Biochemist: The target is orotate phosphoribosyltransferase from Bdellovibrionales: MAMADTLIALGCVKFSPHEPFLYASGLKGPIYCDNRKILSHVAARELVAQLFTDMVKEWQSEGLEFDAVAGLATAGIPHATLLADRLKCPMIYIRSSAKEHGAKNQLEGDIKPGMRLLLIEDLVNQASSLEKACLAARQVETVPVGALAIVDYKMPQAIKILSNQGLVLKSLATFEDLVLAAERQQMFDQKAKDILMAWHNNPTQWSSDNSQRPT

The starting minibinder is: MRQFTDEEVEEIGREMDRYARRARRRGQGDQAVAALVKLAVALSQAGRLSAAHFIELHYVIKRN

Folding the sequences together gives this model.
């Protein structure tokens, strides 16, 4: 709750339900979350590191065991670094793609078979990056044991993908948290909220509908 | 502009607690949390809070 209000107050989240954003995927959506602004705000960056630390310690009391944190390129890497520093644990990172001319695997660092990885991401929309990271990790015989994100949209397809990977994801804020925080801060009315929830329930159909009648 | 001292941040935290408790008794707890977060972010952006003080105030707000 308080983290979602913080992200809104920092200007990390923009809503445009009536003039949707065009995503790199080609799909349209009524929300844009850019947590990269956090890195420029020393206090906010430290807060994320502290909240992730608290989350890891609680999860460890519930049985989580890992050998290293692994930052997903690109936005997850800085947060993984800060978390690893607070935990005094090893860190690696996972590239978005393998270099064609260099090493074929996507994992960078001192990698050992059997190494258990806590994956760190900035934002989870469709979870394709987490899926690819899990596949890349297993290809070199490391073991993804969990994931953290600053924001998890909890999109239906992402939930399915993470379940298929056997990967538990914990987050500092969800899509619902962001919508409620923005509503508390009077950023939109009930009509806009209805549009946001409709998109969240079926983003592909929503995008198709808005390509033909974008109003 | 100078950062608040430890003592000043403690007083700000106590005032935030009092404000949030009063708002909860009036059924306005969620609005109070949102307002207090907005204030803490504004103070941080104005250079008035160290990272440690910002985190401290975040936990004060979160527990309400």
């Amino acid at each position: 709750m308080a983290m979602a209000d913080t992200l809104i107050a920092l200007g990390c989240v923009k809503f445009s339900p009536h003039e949707p954003f065009l995503y790199a995927s080609g799909l349209k959506g009524p929300i844009y979350c850019d947590n990269r602004k956090i890195l420029s705000h020393v206090a906010a960056r430290e807060l994320v590191a502290q909240l992730f630390t608290d989350m890891v310690k609680e999860w460890q009391s519930e049985g989580l065991e890992f050998d290293a944190v692994a930052g997903l390129a690109t936005a997850g890497i800085p947060h993984a670094t800060l978390l690893a520093d607070r935990l005094k644990c090893p860190m690696i990172y996972i590239r978005s793609s393998a270099k064609e001319h260099g090493a074929k695997n996507q994992l960078e660092g001192d990698i050992k078979p059997g190494m258990r990885l806590l994956l760190i991401e900035d934002l989870v929309n469709q979870a394709s990056s987490l899926e690819k990271a899990c596949l890349a990790a297993r290809q070199v015989e490391t073991v993804p044991v969990g994931a953290l994100a600053i924001v998890d949209y909890k999109m239906p397809q992402a939930i399915k993908i993470l379940s298929n990977q056997g990967l538990v994801l914990k987050s500092l804020a969800t899509f619902e948290d962001l919508v409620l925080a923005a509503e508390r801060q009077q950023m939109f009315d009930q009509k806009a909220k209805d549009i946001l929830m409709a998109w969240h329930n079926n983003p592909t159909q929503w995008s198709s509908d808005n390509s033909q009648r974008p109003t | 502009m100078r950062q608040f001292t430890d003592e000043e941040v403690e007083e700000i935290g106590r005032e935030m607690d009092r404000y949030a408790r009063r708002a909860r008794r009036r059924g306005q707890g969620d609005q109070a949390v949102a307002a207090l977060v907005k204030l803490a972010v504004a103070l941080s952006q104005a250079g008035r809070l160290s990272a440690a003080h910002f985190i401290e105030l975040h936990y004060v707000i979160k527990r309400n």

Structural biologist: Every structure and outcome here is computed, not measured.

Biochemist: After A51G/F54S, how well does this binder bind?

Structural biologist: Probably far less well. In the binder's third helix, Ala51 rests against target Ala43 and Glu46, and Phe54 against Ala43 and Leu47. The mutant cannot be placed reliably. Both replacements remove nonpolar surface, and glycine may loosen the helix, but their effects can't be separated.

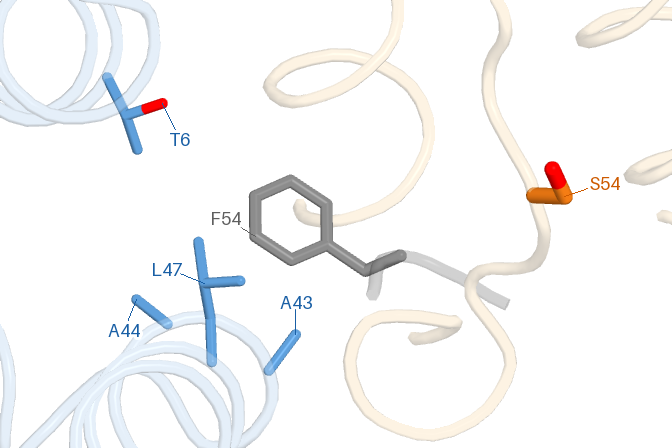
F54S laid onto the earlier pose near target Ala43 and Leu47, with the old side chain gray, the new orange and target residues blue. Throughout, dashed lines are the polar contacts of just the one model drawn; the discussion ignores those that don't recur across predictions.

Biochemist: Would you expect A51S to destabilise the complex?

Structural biologist: No, stability likely stays about the same. Serine keeps the contacts with target Ala43 and Glu46, and binder Gln45 now meets target His41. A small hydroxyl seems to fit without helping, so the starting design stays.

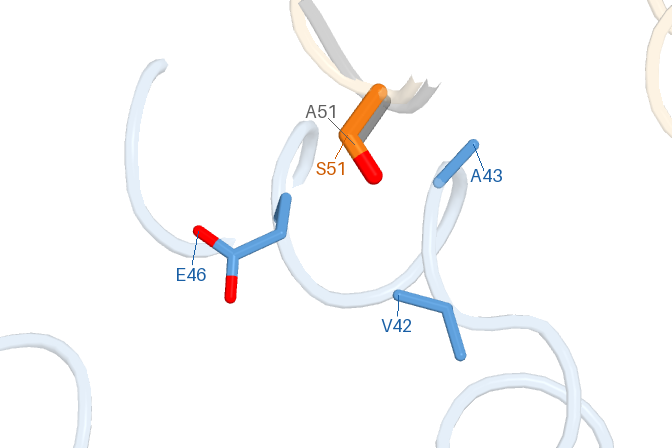
A51S beside target Val42, Ala43 and Glu46.

Biochemist: Does I55V make the association less stable?

Structural biologist: Yes, it is predicted to. Binder Ile55, in the third helix, lies against target Glu46, Leu47 and Gln50. Valine is a carbon shorter and may fill that space less well, though the mutant's position is too uncertain to tell.

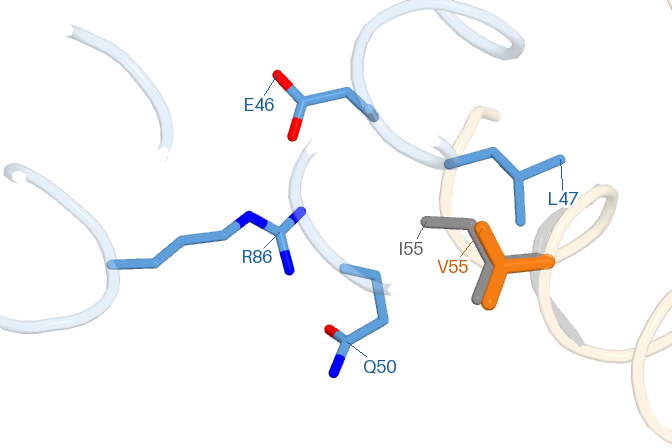
I55V laid onto the earlier pose near target Glu46, Leu47 and Gln50.

Biochemist: How well does the binder do with V41M/F54D?

Structural biologist: Predicted binding is far worse, with no dependable arrangement of the complex. Val41, in the binder's second helix, touches target Ala9 and Leu10. Methionine may crowd them, while aspartate puts a charge where Phe54 covered nonpolar Ala43 and Leu47. Either could be responsible.

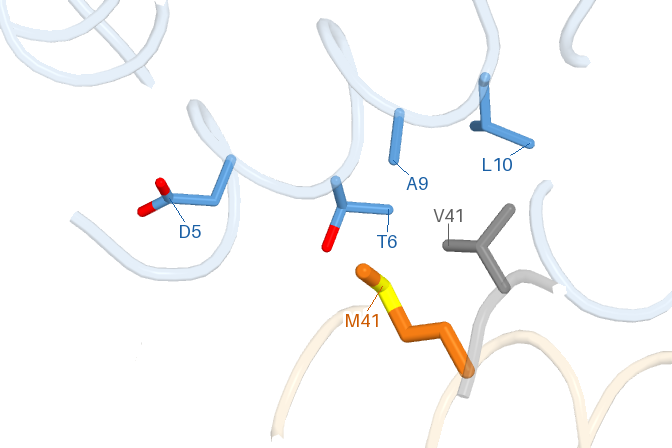
V41M laid onto the earlier pose near target Thr6, Ala9 and Leu10.

Biochemist: Would A34K/H58M destabilise the complex?

Structural biologist: Yes, likely by a lot, and no clear binding mode emerges. Binder Ala34, in the second helix, only grazes target Asp5, Arg184 and Gln185, while His58, in the third, sits against Ala2, Leu47 and Leu51. A long lysine may fit poorly, or flexible methionine may be a poor substitute for a ring.

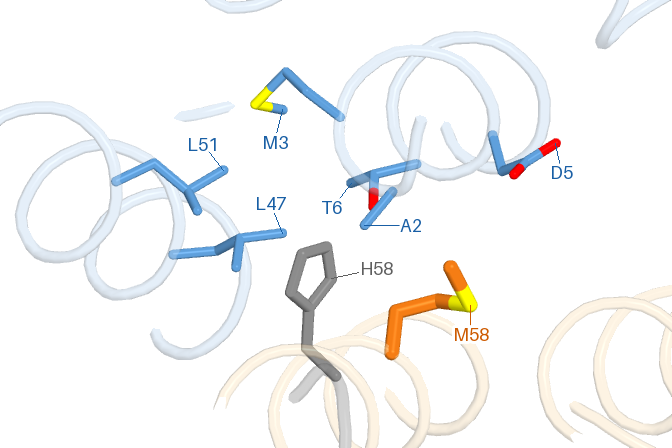
H58M among target Ala2, Met3, Thr6, Leu47 and Leu51.

Biochemist: Does S44E make the association less stable?

Structural biologist: No, it is predicted to become more stable. Ser44, in the binder's second helix, hardly reaches target Ala43, whereas the longer glutamate settles against it. Elsewhere, binder His58 trades target Leu51 for Met3, and Val41 loses target Leu10. Extra reach and glutamate's greater liking for helices may both help. This becomes the best design so far.

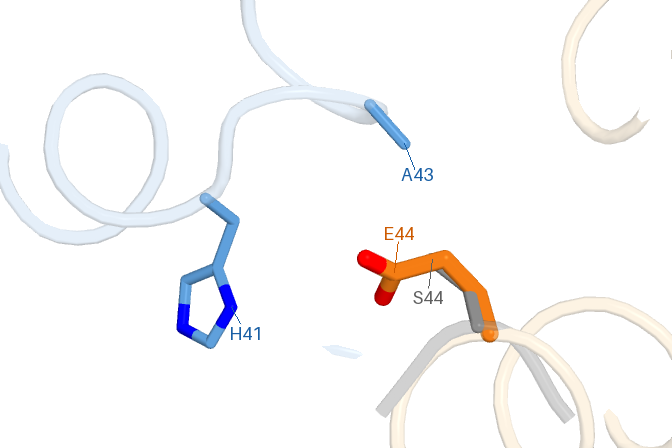
S44E near target His41 and Ala43.

Biochemist: With H58W added, how well does it bind?

Structural biologist: Probably far better. Tryptophan keeps histidine's contacts with target Ala2, Met3 and Leu47, reaches Leu51 and forms a hydrogen bond to Thr6. Its broad ring plausibly covers this nonpolar patch while its ring NH serves the threonine. That apparently outweighs the contacts binder Lys38, Ala51 and Ile55 lose with target Gln185, Glu46 and Gln50, respectively. Trp58 is carried forward.

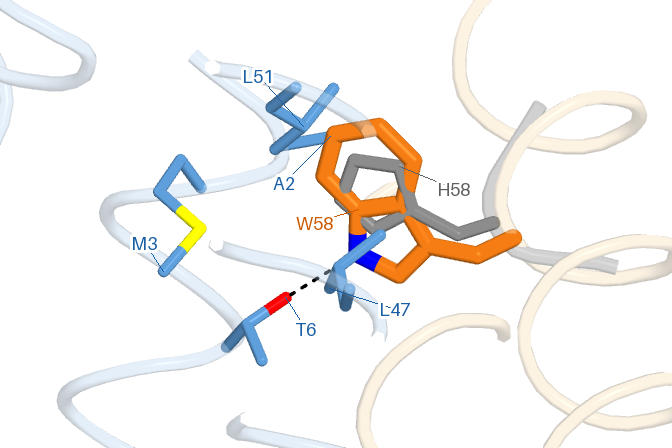
H58W among target Ala2, Met3, Thr6, Leu47 and Leu51.

Biochemist: Would you expect Y59R to destabilise the complex?

Structural biologist: Yes, that is likely. Tyr59, in the binder's third helix, leans on target Gln50 and Leu51 and hydrogen-bonds to Asp54. Arginine makes a salt bridge with Asp54 but gives up the packing. Binder Ala51 and Lys62 pick up target Glu46 and Ala2, yet the gains seem not to repay the lost ring. Tyrosine stays.

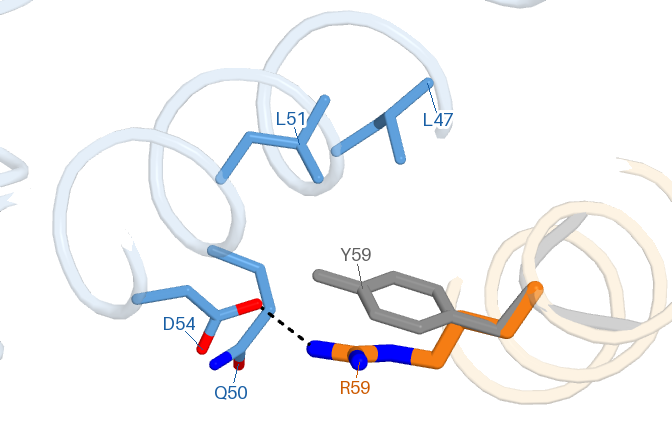
Y59R beside target Gln50, Leu51 and Asp54.

Biochemist: Does N64H make the association less stable?

Structural biologist: No, predicted stability is about the same. This is the binder's last residue, in a loop, and neither side chain has a lasting contact with the target. Asparagine stays.

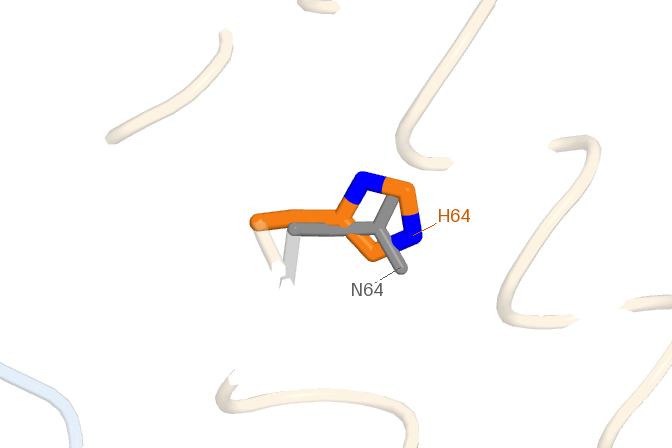
N64H, with no target residue close enough to be drawn.

Biochemist: After E44V, how well does it bind?

Structural biologist: Probably far less well than the best design so far. Binder Glu44 rested on target Ala43, and with valine the binder has no convincing placement. Valine is short, uncharged and branched near the backbone, which helices tend to dislike; any of these could matter.

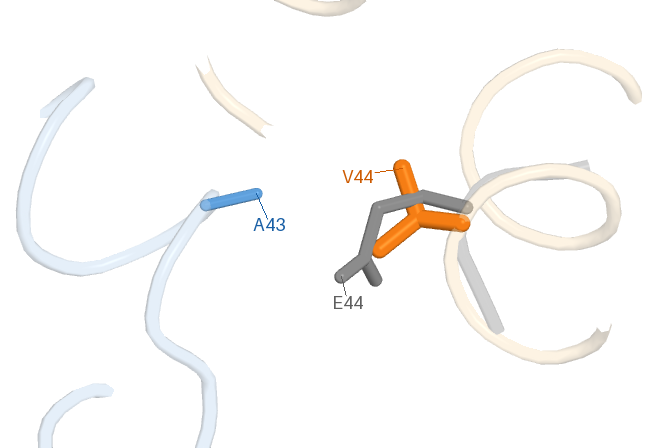
E44V laid onto the earlier pose near target Ala43.

Biochemist: Would D30P/K62S destabilise the complex?

Structural biologist: No, the complex is likely stabilised. Proline, early in the binder's second helix, touches target Arg184 as aspartate did. Serine, late in the third, only brushes target Ala2, like lysine before it. The contacts don't explain the gain. Proline may steady the start of its helix, but neither replacement can be credited alone. Both join the best design so far.

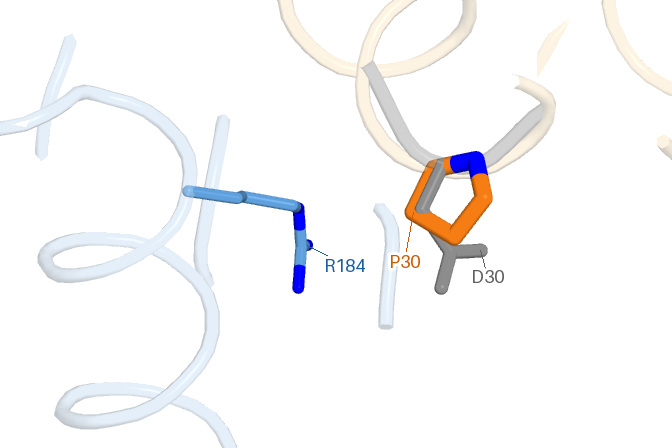
D30P beside target Arg184.

Biochemist: Does K38R make the association less stable?

Structural biologist: No, it is expected to be about as stable. Lys38, in the binder's second helix, skims target Ala9, while arginine hydrogen-bonds to Gln185. Such a bond may do little more than replace one with water. Lysine stays.

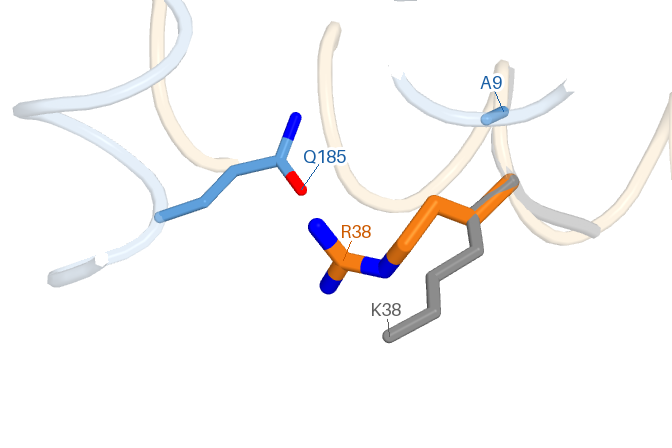
K38R near target Ala9 and Gln185.

Biochemist: How well does it bind with V41F/A51Y?

Structural biologist: Probably far less well. Binder Val41 sits against target Ala9, and Ala51 now nestles against Val42, Ala43 and Glu46. Aromatic rings might wedge the helices apart at either place, but the mutant's placement is unreliable and the blame can't be assigned.

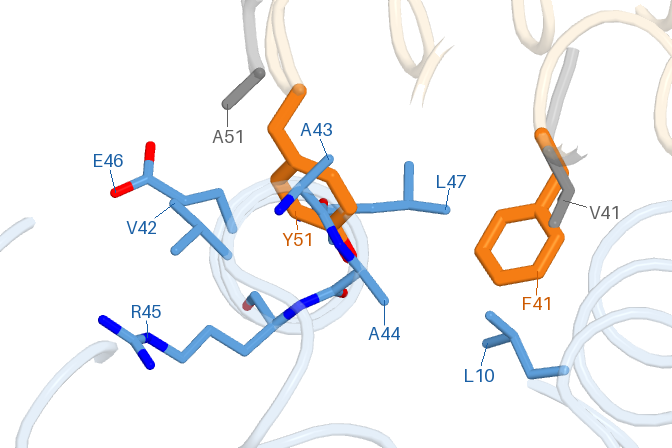
V41F/A51Y laid onto the earlier pose near target Leu10, Val42, Ala43 and Glu46.

Biochemist: Would you expect A51L/I55V to destabilise the complex?

Structural biologist: Yes, likely severely, and the modelled position is again uncertain. Leucine adds bulk where binder Ala51 meets target Val42, Ala43 and Glu46, while valine trims the side chain facing Glu46 and Leu47. Crowding is plausible, but I55V was already unfavorable alone in the starting design.

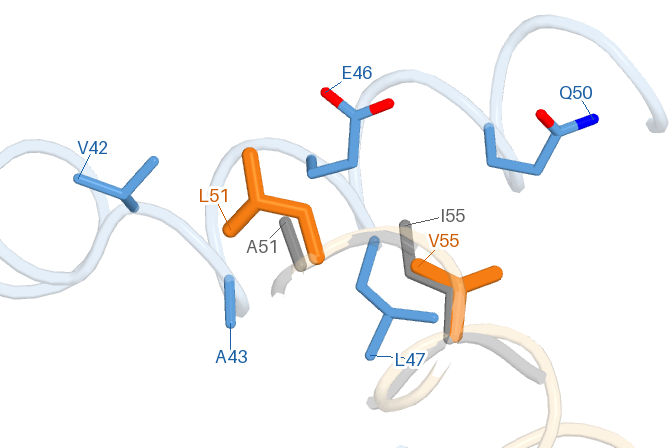
A51L/I55V beside target Val42, Ala43, Glu46, Leu47 and Gln50.

Biochemist: Does V41I/I55V make the association less stable?

Structural biologist: No, predicted stability is about the same. Binder Ile41 keeps target Ala9 and adds Thr6 and Leu10. Val55 keeps Glu46 and Leu47 and adds Gln50, and binder Lys38 hydrogen-bonds to Gln185. Ile41 may offset a cost of Val55, or the replacements already adopted may make valine tolerable. That also casts suspicion on Leu51 in the previous mutant. The best design so far is unchanged.

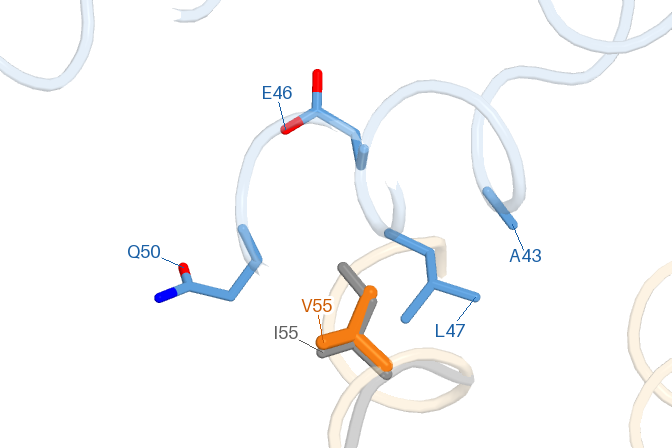
I55V near target Ala43, Glu46, Leu47 and Gln50.

Biochemist: After F54I, how well does it bind?

Structural biologist: Probably far less well, with no trustworthy fit to the target. Isoleucine is hydrophobic too, so binder Phe54 seems to offer target Ala43 and Leu47 something more, perhaps its reach and flat face. Losing that ring could also explain the earlier pairs containing F54S and F54D.

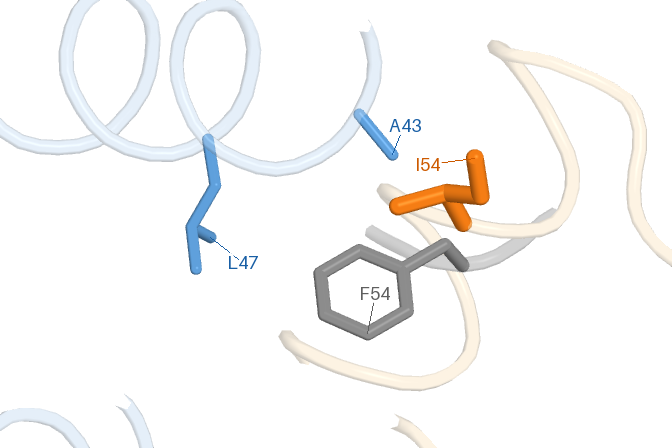
F54I laid onto the earlier pose near target Ala43 and Leu47.

Biochemist: Would Q31R destabilise the complex?

Structural biologist: No, stability likely stays about the same. Gln31, early in the binder's second helix, only grazes target Arg184, and arginine just as lightly touches Arg184 and Gln186. This edge position seems to matter little, so glutamine stays.

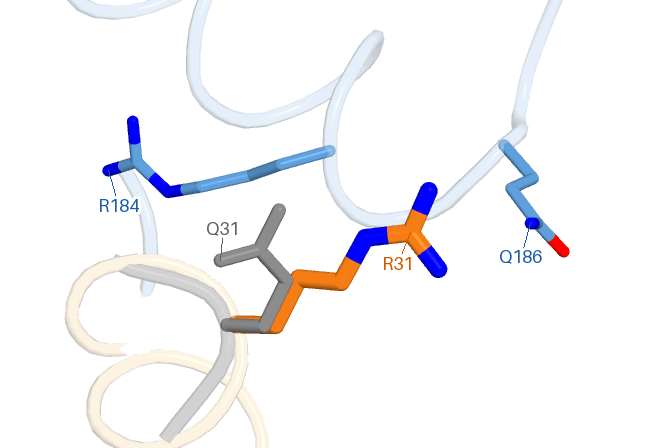
Q31R near target Arg184 and Gln186.

Biochemist: Does E44L make the association less stable?

Structural biologist: Yes, it is predicted to be far less stable. Leucine rests on target Ala43 just as binder Glu44 does, so the contacts don't explain the drop. Leucine suits helices, so valine's branching cannot be the whole story at this position. With serine intermediate and glutamate best, I infer a preference for a polar, perhaps negatively charged, side chain.

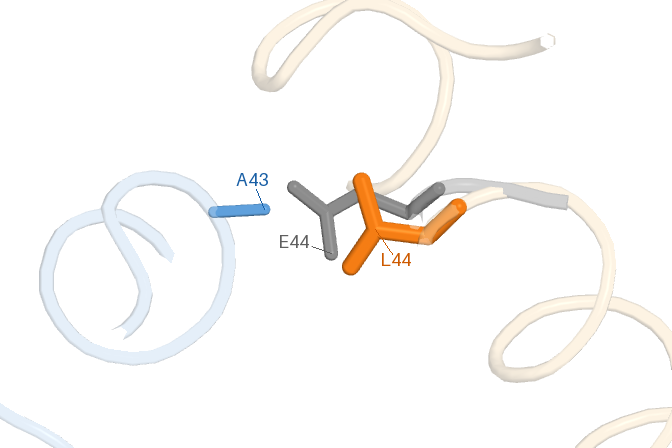
E44L beside target Ala43.

Biochemist: Which design is best overall?

Structural biologist: The one carrying D30P/S44E/H58W/K62S, which is predicted to bind far better than the start, with a confidently modelled interface: MRQFTDEEVEEIGREMDRYARRARRRGQGPQAVAALVKLAVALEQAGRLSAAHFIELWYVISRN

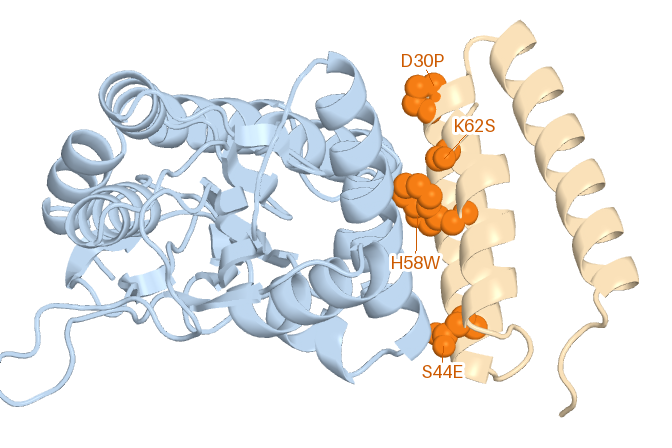
The whole final complex, with the target pale blue, the binder pale orange and the side chains that differ from the start as orange spheres.

Biochemist: What does this target want from a binder?

Structural biologist: The predictions favor three aromatic side chains on the binder's third helix. Phe54 covers target Ala43 and Leu47. Trp58, the largest single gain, spans Ala2, Met3, Leu47 and Leu51 and hydrogen-bonds to Thr6. Tyr59 combines packing on Gln50 and Leu51 with a hydrogen bond to Asp54. Alongside them, binder position 51 suits a small residue, alanine or serine, and isoleucine is the safer choice at 55.

On the binder's second helix, Val37 lies against target Asp5 and Thr6, position 41 suits valine or possibly isoleucine against Ala9, and glutamate is favored at 44. Pro30 and Ser62 help as a pair, while the replacements at binder positions 31, 38 and 64 make little difference.

The predictions argue against giving up the ring at 54, trading Tyr59 for a salt bridge, or putting valine or leucine at 44. More tentatively, since those replacements came only in pairs, they also argue against bulky side chains at 41 and 51.